Biochemist: The target is HicA, the toxin of a toxin-antitoxin system from Actinomycetes.

Target sequence: MDKDLRKVLEEAERQGFSVKRTRKGHYQVRNAENVVVAVFSGTASDHRSLRNGIAQLKRAGFIWR

Starting minibinder: SNSVDFDAVEAMMSEALEGVREHREILRSREGRDRIQEATDEAIVVVAILSPKYGASESLYGRMLRILTQINNLVDEAEAAAAQ

Predicted complex (target, then binder):
Amino acid sequence: MDKDLRKVLEEAERQGFSVKRTRKGHYQVRNAENVVVAVFSGTASDHRSLRNGIAQLKRAGFIWR
Amino acid sequence: SNSVDFDAVEAMMSEALEGVREHREILRSREGRDRIQEATDEAIVVVAILSPKYGASESLYGRMLRILTQINNLVDEAEAAAAQ
């Protein structure tokens, strides 16, 4: 797993989100109501892809600076 | 005007949710749960990645993810029931 992606997912878990890895290597981030609010690709080293996922998470209450 | 008709896509997802609810016997087998789970996970990726690129509103995007999440929740409930 990419180091930057790992940091984001670990922080999301600290903030009360949960992470589910799918068979095809995507990470679904879910809120406390178990609703998917963001998806990350485990193979993406593209910073735009990571930024898009972080933006999705922020709309759901994720704090990242 | 070659945009994706996201309202039609949402309607299809709602029909899929209703179909799973009406035919819950598909979730009694591991094969049925795996099939529904895999299809739903793939659709969630498509919605999450493609909807912003094709101009779906954020409210429509959120509704589509909620519908797909409800299907996943039915699978999770059926898996828990099978484990009892």

Structural biologist: Every structure we discuss, and every gain, loss or tie in binding, is computed rather than measured.

Biochemist: Does Glu38Arg in the binder's helix 3, with Tyr61His in helix 4, improve binding?

Structural biologist: The starting design, our reference, has no reliable placement on HicA, so its contacts are unknown. The pair is predicted to make binding worse. This candidate cannot be placed either, leaving the cause open.

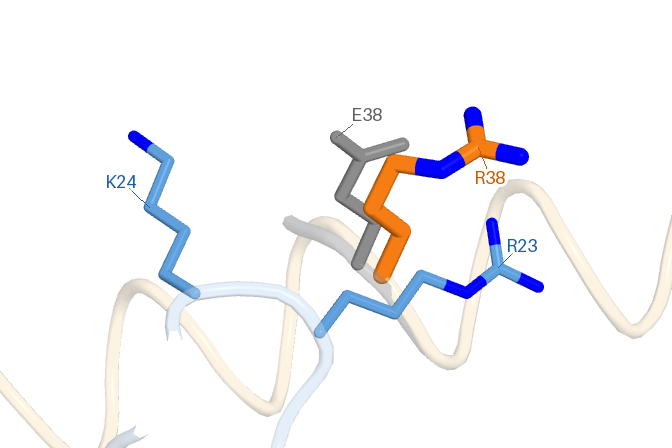
Glu38Arg near target Arg23 and Lys24, with the old side chain gray, the new one orange and target residues blue. Only one of the repeated predictions is pictured each time, with dashes for its possible hydrogen bonds; the text counts only contacts that most of the models share.

Biochemist: Is binding diminished by Gly32Val in helix 3?

Structural biologist: No, predicted binding is about the same, so we keep the reference. Val32 makes no consistent contact with HicA, which may explain the indifference.

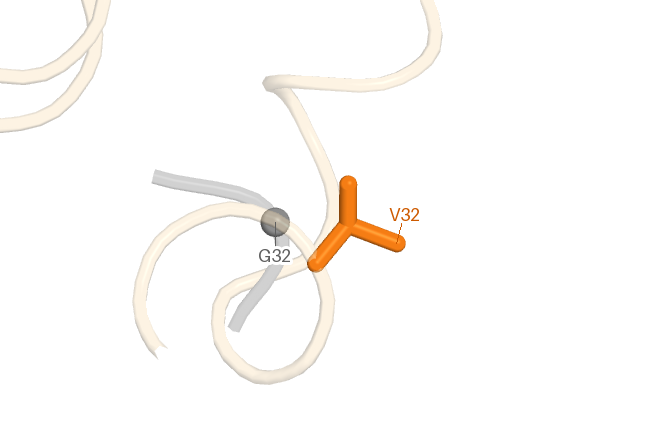
Gly32Val, with no target residue close enough to draw.

Biochemist: Does the Tyr61Ala candidate bind more tightly than the reference?

Structural biologist: No, it is modelled to bind about as tightly, despite losing the aromatic ring. Its placement remains uncertain, and Tyr61 stays.

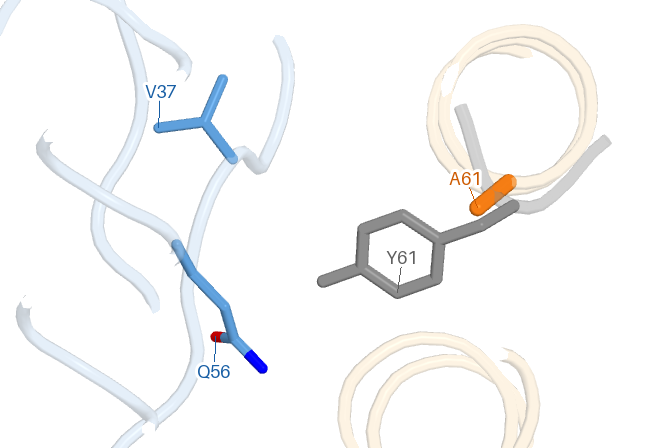
Tyr61Ala with target Val37 and Gln56.

Biochemist: Is Gln37His, in helix 3, an improvement?

Structural biologist: No, it is a predicted step backward. Without a dependable structure, I cannot say why the ring fares worse than the amide.

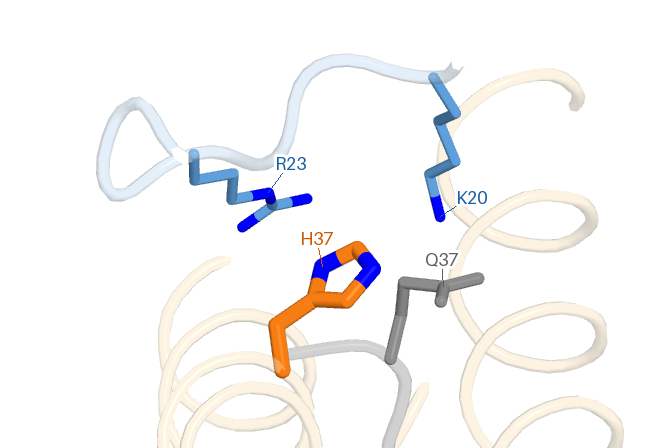
Gln37His with target Lys20 and Arg23.

Biochemist: Is binding impaired by Glu58Lys with Leu65Ala, both in helix 4?

Structural biologist: Yes, computed binding is impaired. One substitution reverses a charge and the other trims a hydrophobic side chain, but their effects cannot be separated.

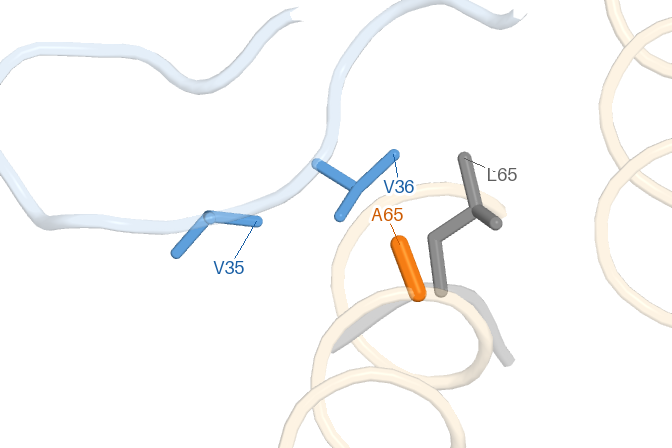
Leu65Ala with target Val35 and Val36.

Biochemist: How do Val45Leu in helix 3 and Leu65Phe together affect the favourability of binding?

Structural biologist: It is predicted to be essentially unaffected. Leu45 rests against target Val39, and Phe65 against target Val36. These hydrophobic pairings are chemically reasonable but bring no net gain, so neither is kept.

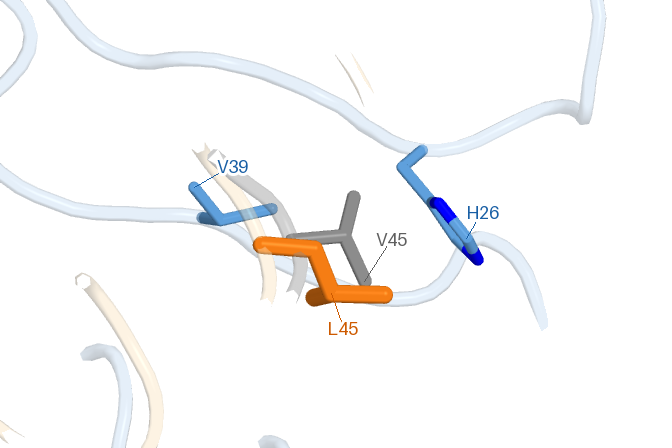
Val45Leu with target His26 and Val39.

Biochemist: Does Ile44Phe in helix 3, with Tyr61Asn, improve binding?

Structural biologist: No, it makes predicted binding worse. Position 44 gains an aromatic ring while position 61 loses one, and no trustworthy contacts show which matters.

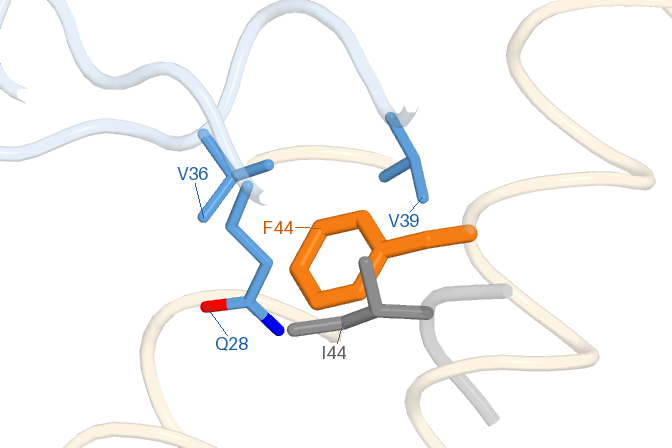
Ile44Phe with target Gln28, Val36 and Val39.

Biochemist: Is binding diminished by Val45Leu alone?

Structural biologist: No, it is modelled as undiminished, though no better. Leu45 lies against target His26 and Val39, so there seems to be room for the extra carbon but little reward. Val45 stays.

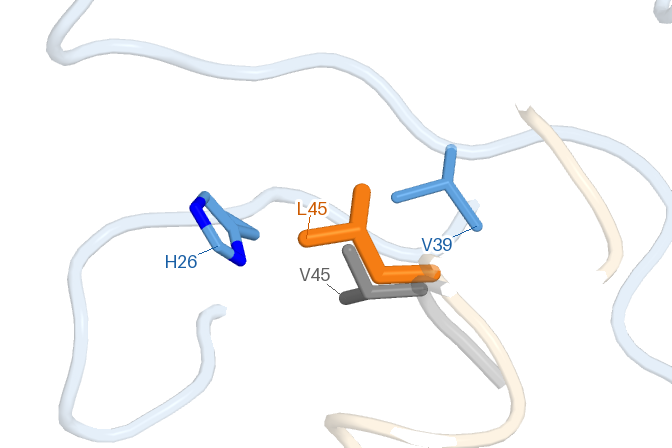
Val45Leu alone, with target His26 and Val39.

Biochemist: Does the candidate with Thr69Asp, in helix 4, bind more tightly?

Structural biologist: No, it is expected to bind less tightly. A charge can be costly to bury where a neutral hydroxyl would fit, though without a settled structure that is conjecture.

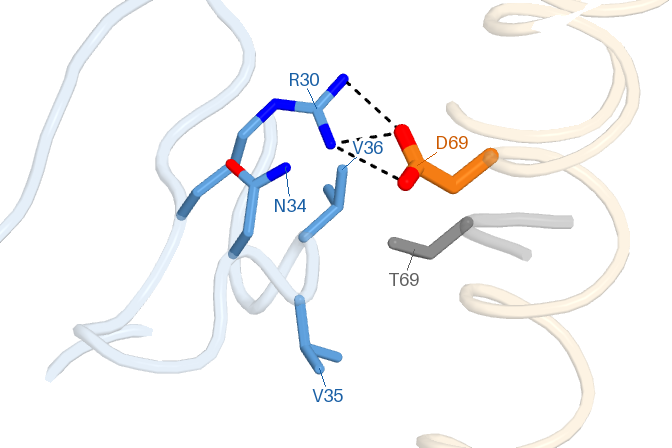
Thr69Asp with target Arg30, Asn34, Val35 and Val36.

Biochemist: Is Val4Phe in a loop, with Val46Thr in helix 3, an improvement?

Structural biologist: No, predicted binding takes a step backward. The pair adds bulk at one site and polarity at the other, but no reliable contacts explain the loss.

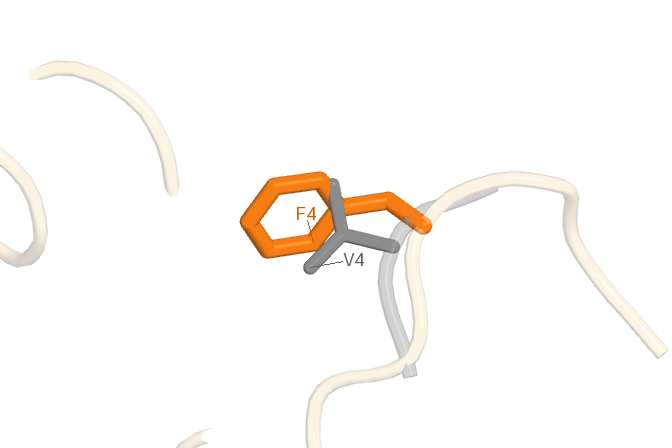
Val4Phe, with no target residue close enough to draw.

Biochemist: Is binding impaired by Glu38Leu with Glu58Asp?

Structural biologist: Yes, it is predicted to be impaired. One acid becomes hydrophobic and another gets shorter, with unknown effects on the contacts. The starting design remains the reference.

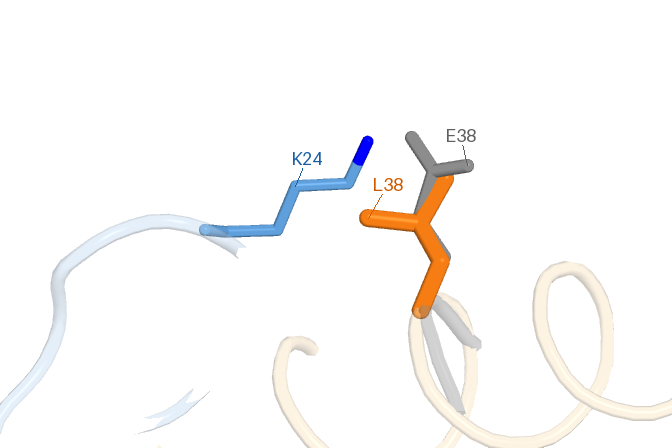
Glu38Leu with target Lys24, the old binder overlaid on the new pose.

Biochemist: How do Arg30Glu and Ser51Ala, both in helix 3, affect the favourability of binding?

Structural biologist: Neither original residue has a known partner. Predicted favourability goes up greatly, and this candidate becomes the reference. Glu30 lies against target Arg23 and forms a salt bridge with it, while Ala51 only grazes target Arg59. Reversing the charge plausibly turns repulsion into attraction, although neither substitution appears alone, so the credit belongs to the pair.

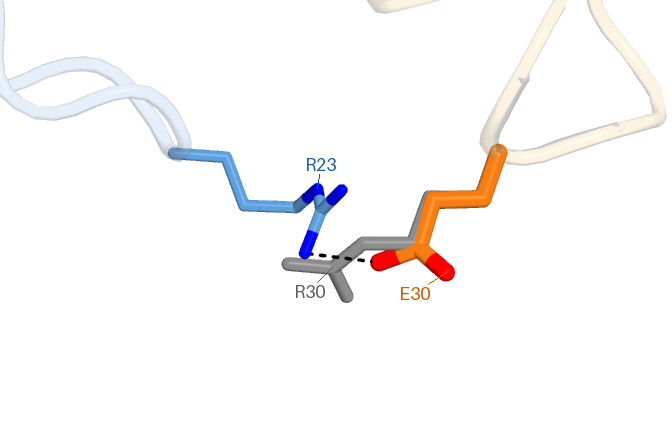
Arg30Glu with target Arg23, the old binder overlaid on the new pose.

Biochemist: Does Gln37Asn improve binding?

Structural biologist: In the new reference, Gln37 sits against target Thr22. The substitution makes predicted binding far worse, and the binder loses its well-defined placement. Asparagine keeps the amide but is one carbon shorter, suggesting that reach and shape matter here.

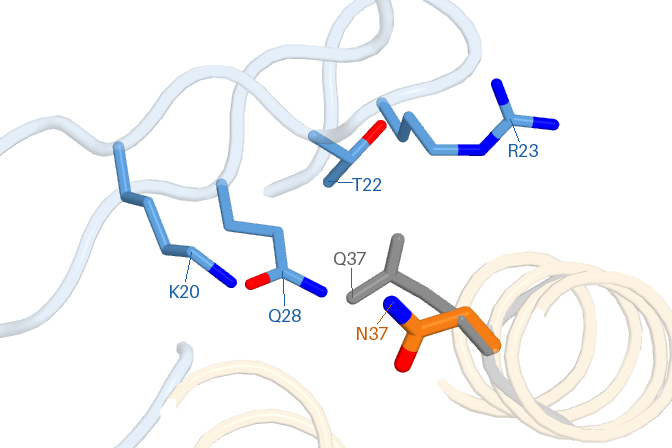
Gln37Asn overlaid on the earlier pose, with target Lys20, Thr22, Arg23 and Gln28.

Biochemist: Is binding diminished by Glu30Tyr with Asp34Lys, also in helix 3?

Structural biologist: Glu30 pairs with target Arg23, while Asp34 forms salt bridges with target Arg23 and Lys24 and leans on that lysine. Yes, computed binding is greatly diminished, and the placement becomes uncertain. Removing both acids and adding a positive charge probably sets the binder against this basic loop, though each substitution's share is unknown.

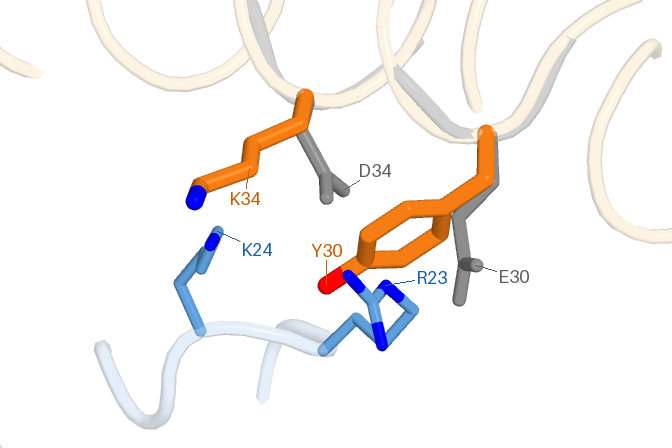
Glu30Tyr and Asp34Lys overlaid on the earlier pose, with target Arg23 and Lys24.

Biochemist: Does the candidate with Glu15Ala, in helix 1, bind more tightly?

Structural biologist: Glu15 has no persistent contact with HicA. Yes, this candidate is predicted to bind more tightly, and it becomes the reference. Ala15 has no regular partner either. Elsewhere, target Arg59 gains a hydrogen bond with the backbone of binder Ala48, while losing its salt bridge with Glu58 and its contact with Tyr61. Alanine favours helices, so an indirect effect is possible, but the contacts do not settle the cause.

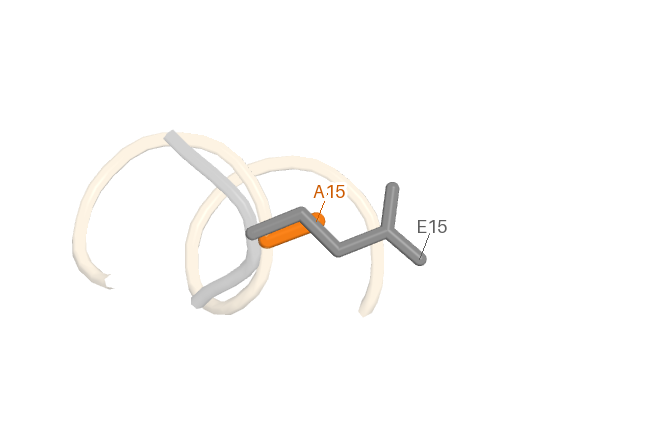
Glu15Ala, with no target residue close enough to draw.

Biochemist: Is Gln37His an improvement on this reference?

Structural biologist: Gln37 still rests on target Thr22. No, it is a large step backward in predicted binding. His37 only brushes target Gln28. The hydrogen bonds from binder Ala48 to target Arg59 and from binder Asn72 to target Gln28 disappear. Binder Asp41 gains one to target His26, and Glu58 and Tyr61 return to target Arg59, apparently without compensating. Histidine, like asparagine, probably cannot reproduce glutamine's fit.

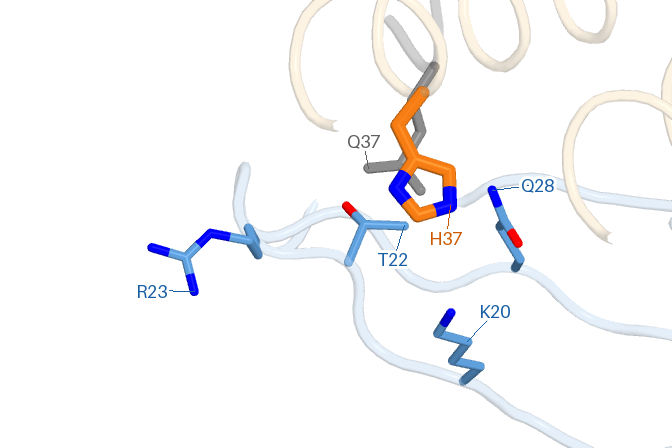
Gln37His with target Lys20, Thr22, Arg23 and Gln28.

Biochemist: Is binding impaired by Arg28Glu, in the binder's helix 2?

Structural biologist: Arg28 has no stable partner on HicA. Predicted binding is enhanced, and the substitution is kept. Glu28 makes no lasting contact either, though binder Tyr61 now meets target Arg59 and Asn72 loses its hydrogen bond to target Gln28. A more negative binder may suit this basic surface at long range, but no direct contact explains the gain.

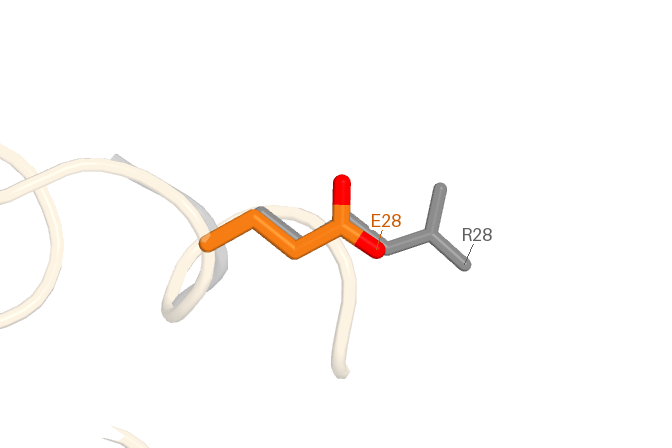
Arg28Glu, with no target residue close enough to draw.

Biochemist: Which design comes out best overall?

Structural biologist: The one carrying Glu15Ala, Arg28Glu, Arg30Glu and Ser51Ala. It is predicted to bind far better than the start, with a confidently modelled interface.

Final sequence: SNSVDFDAVEAMMSAALEGVREHREILESEEGRDRIQEATDEAIVVVAILAPKYGASESLYGRMLRILTQINNLVDEAEAAAAQ

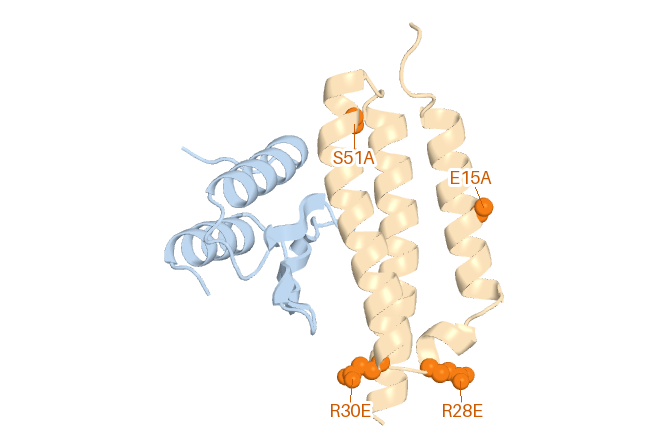
The final complex, with the target pale blue, the binder pale orange and the side chains that differ from the start as orange spheres.

Biochemist: What does this target want from a binder?

Structural biologist: The predictions favour acids facing its basic patches. On helix 3, Glu30 and Asp34 form salt bridges with target Arg23, while Asp34 and Glu38 lie against target Lys24. On helix 4, Asp76 pairs with target Lys20 and Arg30, and Glu79 with that same lysine.

They also favour nonpolar surface over the target's valines. Binder Ile44 covers target Val36 and Val39, Leu65 meets target Val37, and Arg66 lies along target Val35. Thr69 touches target Val35 and Val36 and hydrogen bonds to the latter's backbone.

Polar side chains supply further hydrogen bonds, from binder Asp41 to target Gln28, Asn73 to target Arg30, and Tyr61 to target Arg59. The compact Ala48 and Pro52 sit against target Gln56 and Arg59, respectively.

At binder position 37, the predictions favour glutamine against target Thr22 over either asparagine or histidine. They argue against aspartate at 69 and against exchanging the acids at 30 and 34 for tyrosine and lysine, and they show no gain from the extra bulk tried at 45 and 65. Away from the interface, they favour alanine at 15 and glutamate at 28, so positions without direct contacts deserve attention too.